The starting design was a nanobody (VHH) seated against the aromatic side chains on the strands of a bacterial cold shock domain-containing protein.

Target sequence: MAKGKVKWFNDKKGFGFITPDDNSGDVFVHYSVIDKQGFKTLKEDMEVEFEATQTDKGLKATKVVPPAKPAAEEKEKSEKK

Starting nanobody: QLQLVESGGGLVQPGGSLRLSCAASGFTYDDYWDAWVRQPHGKGLEYIATISNDGSFIWYSDSVKGRFTISRDNAKNTLYLQMNSLKPEDTAMYYCARLVLEEDDDADIYKGQGTQVTVSS

Predicted complex (target, then binder):
Amino acid sequence: MAKGKVKWFNDKKGFGFITPDDNSGDVFVHYSVIDKQGFKTLKEDMEVEFEATQTDKGLKATKVVPPAKPAAEEKEKSEKK
Amino acid sequence: QLQLVESGGGLVQPGGSLRLSCAASGFTYDDYWDAWVRQPHGKGLEYIATISNDGSFIWYSDSVKGRFTISRDNAKNTLYLQMNSLKPEDTAMYYCARLVLEEDDDADIYKGQGTQVTVSS
Repeated sequence: MAKGKVKWFNDKKGFGFITPDDNSGDVFVHYSVIDKQGFKTLKEDMEVEFEATQTDKGLKATKVVPPAKPAAEEKEKSEKK
Repeated sequence: QLQLVESGGGLVQPGGSLRLSCAASGFTYDDYWDAWVRQPHGKGLEYIATISNDGSFIWYSDSVKGRFTISRDNAKNTLYLQMNSLKPEDTAMYYCARLVLEEDDDADIYKGQGTQVTVSS
């Protein structure tokens, strides 16, 4: 998997972009490929691991893995919203 | 089928200005976003400016913020990029892109043929 940083992500539309650490080109991310429990979203400047494929219209992510949290998380506090 | 045609590129001296246009023809959807994307020779694509179809979201990369302005004319189905204070590092092929969210799939990304911008003394 490659590593990158979230450029921006719009929660209402469910998409955004990642800038790969190797500067190979910005990668489009749809929320459906985010490997995360609950509401699938990303935060600007979040570091992620991802897989992408080259299409005739640019790089598209096929899987995005945000930083993992232990299964015993009890957050659901204020910062989510 | 959706087609995007960029124009307005050319050779300009550092500090100069150019205005790029992108004519869109074909389908117009309420769920799409427009962007300007550039590719320096031998490098990857860089999304530099984005605007939602209703204009409520505008984003610029730090590399162009304060110098470039994205805008659109819905009546003409045309996207614009005003580029001021151009630098040699702005030299690239510039594409307009439309990101269409149609189904449960990823967005379809439509990109035009590009227009070359060269900033050189």

All structures and binding changes described here were computed, not measured. Residues are numbered sequentially along each chain, not by an antibody scheme.

The binder's Trp33, Thr50, Phe57 and Trp59 gathered around target Trp8, while its Leu99, Leu101 and Ala107 rested on target Phe17, Phe15 and Phe28, respectively. Hydrogen bonds involving the backbone joined binder Leu45 to target Asp26, and binder Tyr47 to target Lys7 and Asp26. Binder Asp31 formed a salt bridge with target Lys13. Each variant was made from, and compared with, the best design so far, called the incumbent.

The first variant combined F57R and Y110T. Binder Phe57 had lain against target Trp8, whereas Tyr110 had no lasting partner. Against the target, the variant was predicted to perform worse than the incumbent. It could not be placed reliably, but the loss of an aromatic contact was a plausible cause.

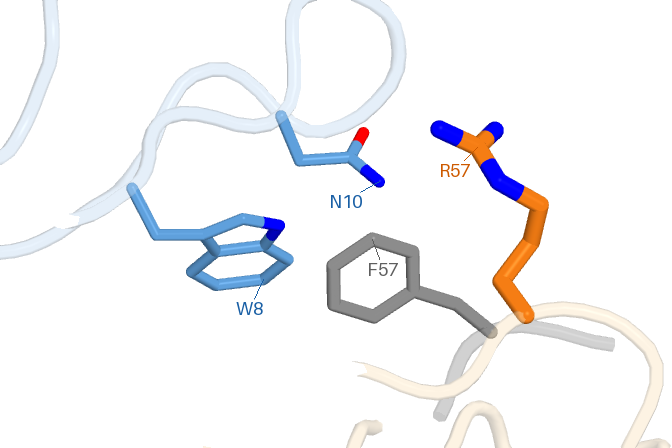
F57R is shown with the old side chain in gray, the new one in orange, and target Trp8 and Asn10 in blue. The close-ups each come from a single predicted structure, whose polar contacts are dashed; the text counts only contacts that most of the models share.

D31W, A107Q and I109E replaced the binder's salt bridge to target Lys13, its contact with target Phe28 and a glancing touch on target Lys57. With these substitutions, predicted affinity fell sharply. No dependable structure emerged, and the loss could not be apportioned among them.

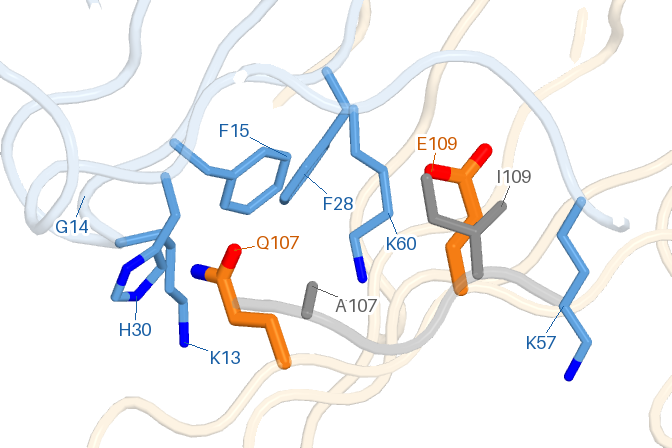
A107Q and I109E are shown near target Phe15, Phe28 and Lys57, with the variant laid onto the earlier design's pose.

I109D alone changed the binder isoleucine that grazed target Lys57. Relative to the incumbent, computed affinity was lowered. The pose was uncertain, but the result suggested that a nearby lysine was not enough to make an acid useful here.

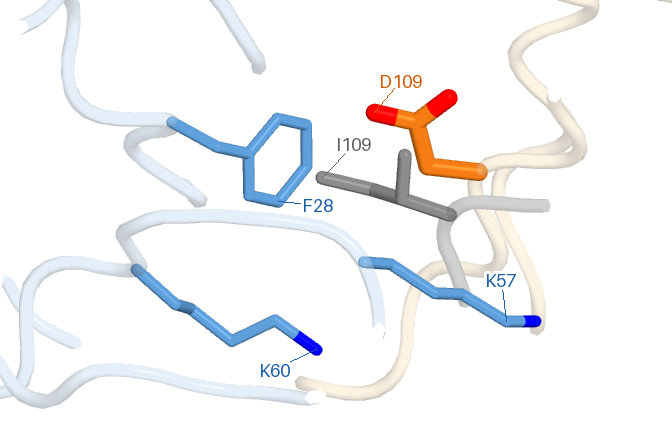
I109D is shown with target Phe28, Lys57 and Lys60.

T50H and L99P altered binder residues resting on target Trp8 and Phe17, respectively. The modelled complex seemed far more loosely bound. Without a trustworthy pose, the reasons remained conjectural: histidine may have crowded the tryptophan, or proline may have distorted the binder's backbone.

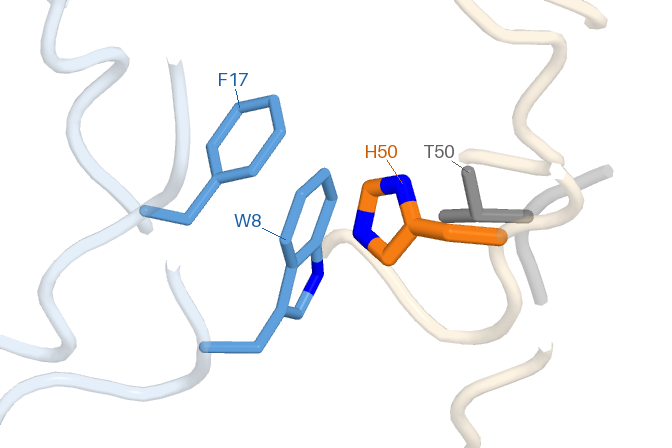
T50H is shown with target Trp8 and Phe17.

A107M and Y110W enlarged the binder alanine on target Phe28 and a tyrosine with no persistent contact. The variant was predicted to perform about on par with the incumbent, so the starting design was retained. Met107 reached target Phe15 as well as Phe28, while Trp110 found no regular partner. The added contact brought no evident net benefit.

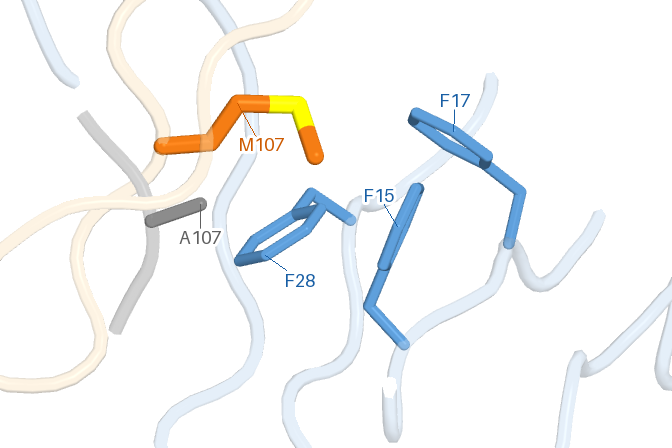
A107M is shown with target Phe15, Phe17 and Phe28.

W59F reduced the binder ring lying against target Lys7 and Trp8. With this single substitution, predicted affinity rose greatly, and the variant became the incumbent. Phe59 touched the same residues, so the contacts alone did not explain the gain. The smaller ring may have fitted more comfortably against them.

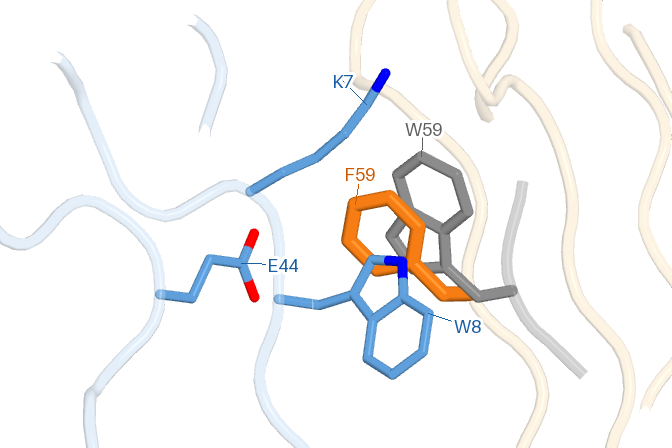
W59F is shown with target Lys7, Trp8 and Glu44.

The next variant paired N53Q, at a binder position without a stable contact, with F59W, at the ring on target Lys7 and Trp8. Relative to the incumbent, computed affinity was lowered. Gln53 remained unengaged, while Trp59 kept both contacts and added a hydrogen bond to the backbone of target Lys7. Given the previous result, the bulkier ring was the likelier cause, despite that bond.

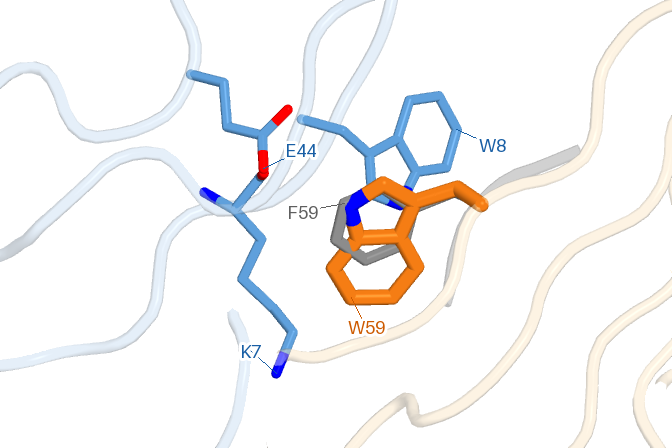
F59W is shown with target Lys7, Trp8 and Glu44.

T50N, D108T and I109M came together. In the binder, Thr50 had touched target Trp8, Asp108 had formed a salt bridge with target Lys57, and Ile109 had brushed that same lysine. The modelled complex seemed much more loosely bound. Its arrangement was unresolved, although losing the charge pair or the threonine's methyl group could have contributed.

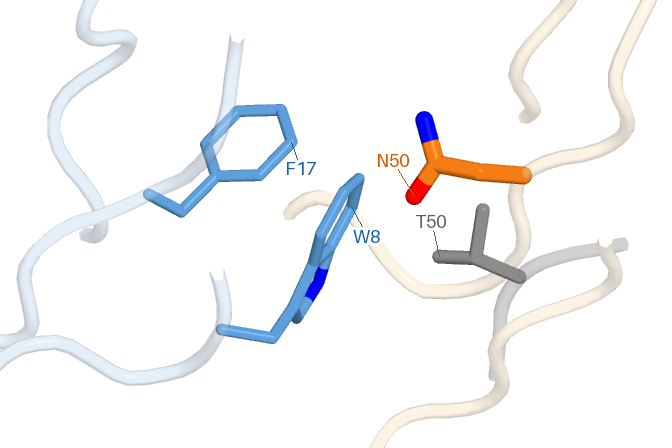
T50N is shown with target Trp8 and Phe17.

L101V and A107V shortened the binder leucine on target Phe15 and enlarged the alanine that touched target Phe28 and made a backbone hydrogen bond to target Lys57. The variant was predicted to outperform the incumbent, and both substitutions were carried forward. Val101 now only skimmed target Phe15, but Val107 covered both that ring and Phe28, without the former hydrogen bond. Binder Leu99 also reached target Phe15, binder Ile109 met target Phe28, and binder Asp105 exchanged packing against target His30 for a backbone hydrogen bond. Together, the valines probably spread nonpolar contact better across the target's rings.

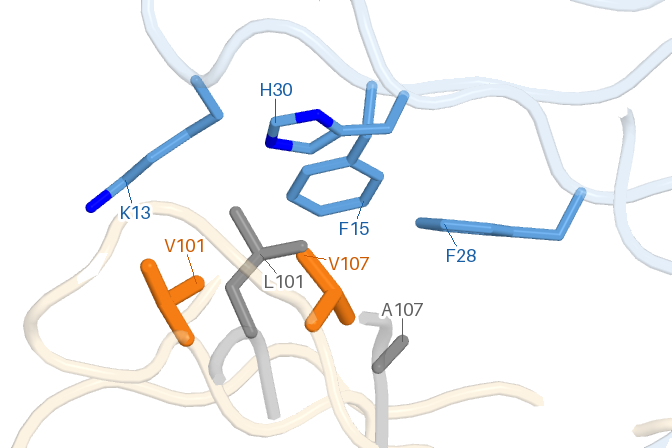
A107V and L101V are shown with target Phe15, Phe28 and His30.

F59W and D105G changed the binder ring on target Lys7 and Trp8 and the aspartate hydrogen-bonded to target His30 and Tyr31. With this pair, predicted affinity fell steeply. Trp59 kept the same neighbours, Gly105 retained the backbone bond to target His30 but lost Tyr31, and binder Val107 gained a backbone hydrogen bond to target Lys60. Earlier results cast suspicion on the tryptophan, though this variant did not separate the two effects.

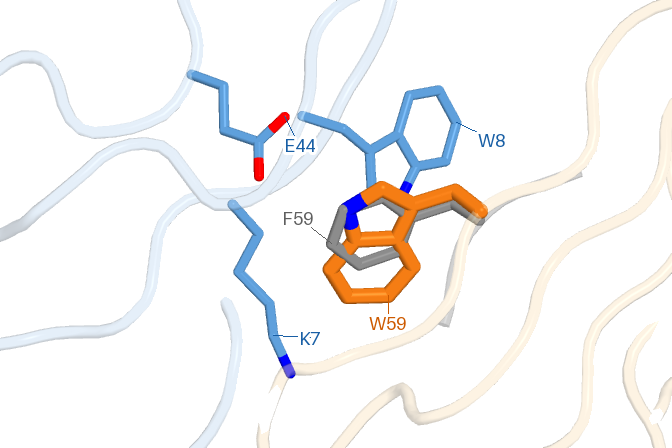
F59W is shown beside target Lys7, Trp8 and Glu44.

T50Q, L99I and D105E altered binder residues that touched, in turn, target Trp8, target Phe15 and Phe17, and target His30 and Tyr31. Relative to the incumbent, computed affinity was greatly lowered. Gln50 added a hydrogen bond to target Trp8, Ile99 kept both rings, and Glu105 traded its old interactions for packing on target His30 and a hydrogen bond to target Ser32. Target Phe15 gained contact with binder Val101 but lost binder Val107. The longer or differently branched side chains may have disturbed the fit by more than the new bonds repaid.

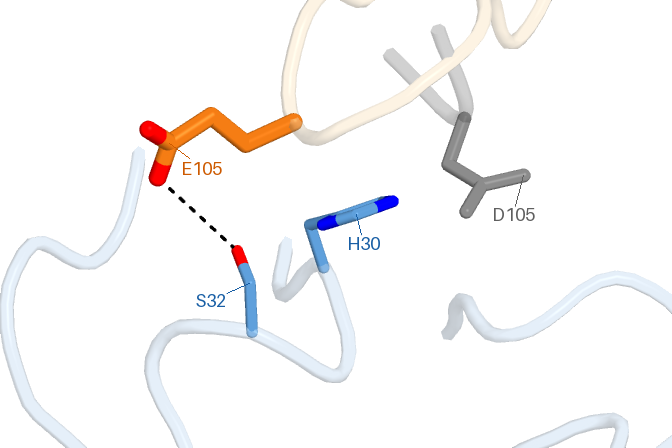
D105E is shown near target His30 and Ser32, with the old binder laid onto the new pose.

F57Y, F59W and D105Y enlarged two binder rings on target Trp8 and the aspartate beside target His30 and Tyr31. The modelled complex seemed far more loosely bound. No reliable pose was obtained, so crowding by the added bulk was only a possible explanation.

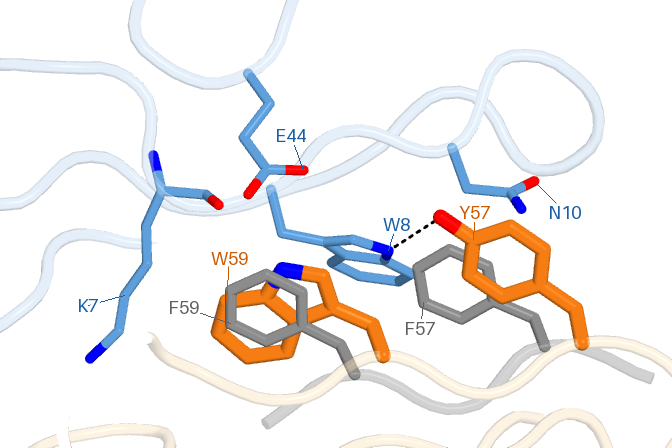
F59W and F57Y are shown with target Lys7, Trp8 and Asn10.

D31W, this time alone, replaced the binder aspartate paired with target Lys13. The variant was predicted to perform worse than the incumbent. Trp31 scarcely reached the lysine, which suggested that the large ring offered little in exchange for the salt bridge.

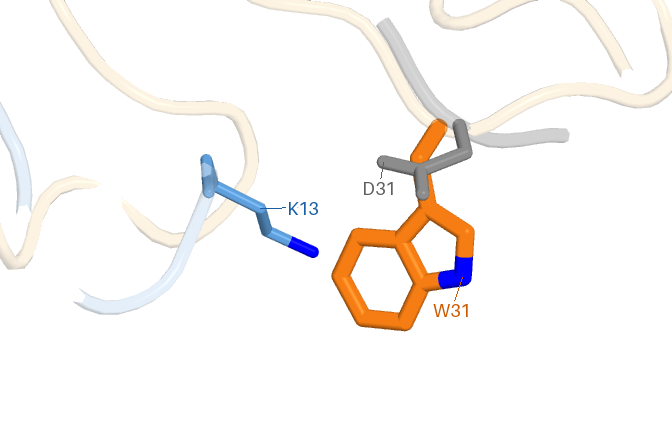
D31W is shown with target Lys13.

W33F, D105G and D106S followed. Binder Trp33 had lain against target Trp8, Asn10, Lys13 and Phe15; binder Asp105 had bonded to target His30 and Tyr31; and binder Asp106 had formed a salt bridge with target Lys60. With these substitutions, predicted affinity rose, and all three passed into the new incumbent. Phe33 kept the tryptophan's partners, Gly105 held only the backbone bond to target His30, and Ser106 lightly touched that histidine. Binder Leu99 now extended to target Phe28. A better fit over the aromatic surface may have outweighed the lost polar contacts, but no single substitution could be credited.

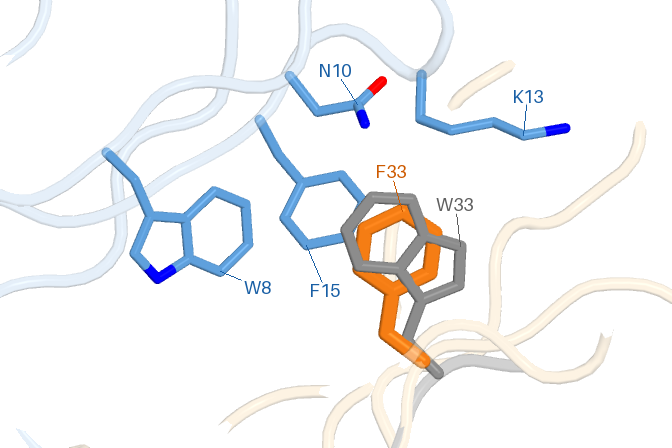
W33F is shown with target Trp8, Asn10, Lys13 and Phe15.

F59W and V107L enlarged the binder ring on target Lys7 and Trp8 and the valine spanning target Phe15 and Phe28. Relative to the incumbent, computed affinity was sharply lowered. Trp59 again bonded to the backbone of target Lys7, binder Tyr47 settled against target Asp26, and binder Asp108 paired with target Lys57. However, Leu107 lost target Phe15, and binder Leu99 lost target Phe28. Poorer coverage of those rings probably added to the cost of the tryptophan.

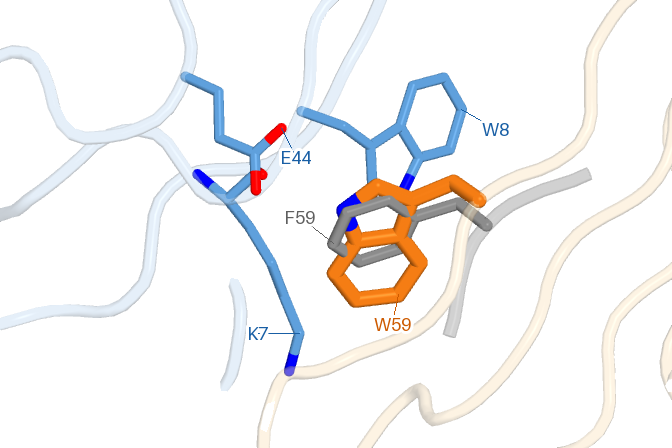
F59W is shown near target Lys7, Trp8 and Glu44.

D31L and G105S changed the binder's charge partner for target Lys13 and the glycine bonded to target His30. The modelled complex seemed more loosely bound. Leu31 lay against the lysine, and Ser105 preserved the backbone bond. Binder Val101 gained contact with target Phe15, while binder Phe33 lost target Trp8. As with D31W, the missing salt bridge was a likely contributor, though the serine could also have mattered.

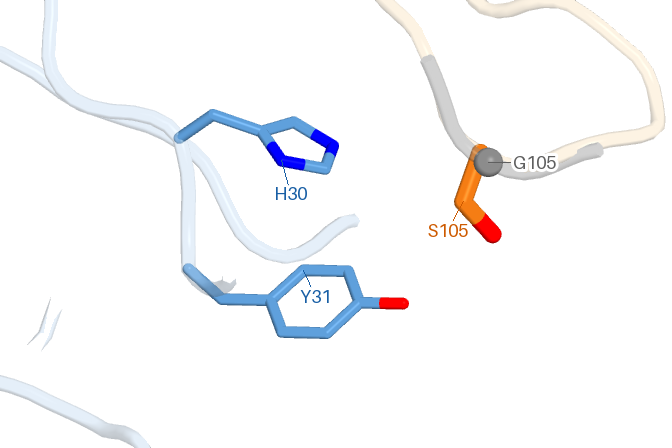
G105S is shown with target His30 and Tyr31.

F57R alone replaced the binder ring that now rested on target Trp8 and Asn10. The variant was predicted to perform far worse than the incumbent. Arg57 gave up those contacts and sat close to target Lys12, and binder Phe33 lost its hold on target Trp8. Repulsion between the positive charges probably compounded the loss of aromatic packing.

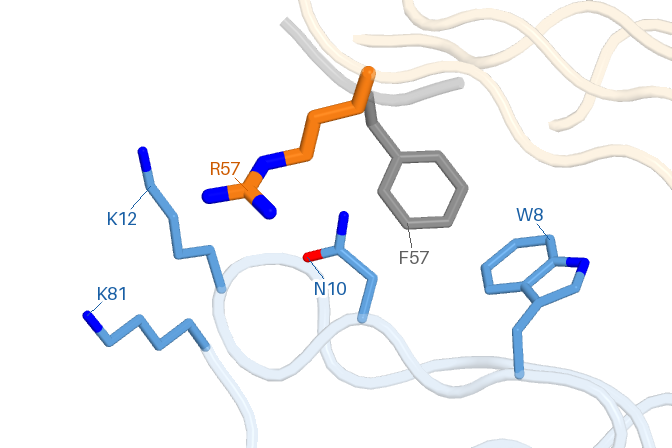
F57R is shown with target Trp8, Asn10 and Lys12.

The best design overall carried W33F, W59F, L101V, D105G, D106S and A107V. It was predicted to bind far better than the starting design, and its interface was modelled with confidence.

Final nanobody: QLQLVESGGGLVQPGGSLRLSCAASGFTYDDYFDAWVRQPHGKGLEYIATISNDGSFIFYSDSVKGRFTISRDNAKNTLYLQMNSLKPEDTAMYYCARLVVEEDGSVDIYKGQGTQVTVSS

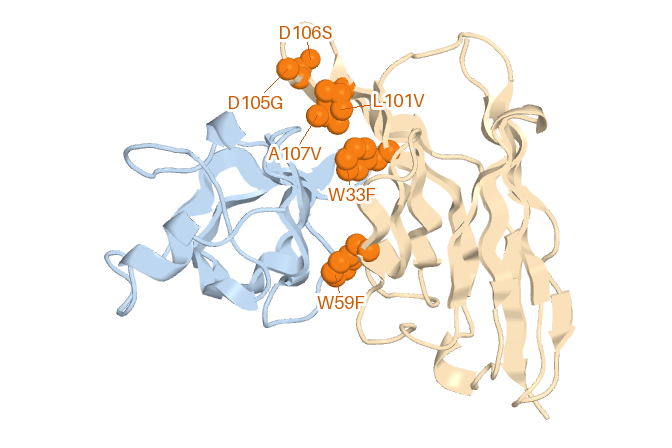
The whole final complex is shown with the target in pale blue, the binder in pale orange, and the side chains that differ from the start as orange spheres.

Taken together, the predictions favored a binder that covered the target's aromatic surface with closely fitted, largely nonpolar side chains. Around target Trp8, this meant threonine at binder position 50 and phenylalanine at 33, 57 and 59, with single substitutions supporting only the last two. Over target Phe15, Phe17 and Phe28, it meant medium-sized aliphatic residues: binder Leu99, Val107 and Ile109. The favored polar anchors were an aspartate at binder position 31, facing target Lys13, and backbone hydrogen bonds at binder positions 45, 47 and 105, where glycine sufficed for the last.

The predictions disfavored tryptophan at binder position 59, arginine at 57, an acid at 109 and loss of the acid at 31. Replacements of binder Thr50 and Leu99 also fared badly, although only combinations were examined. An extra hydrogen bond or a larger side chain was no guarantee of better predicted binding, and fit against the target's rings appeared to matter more.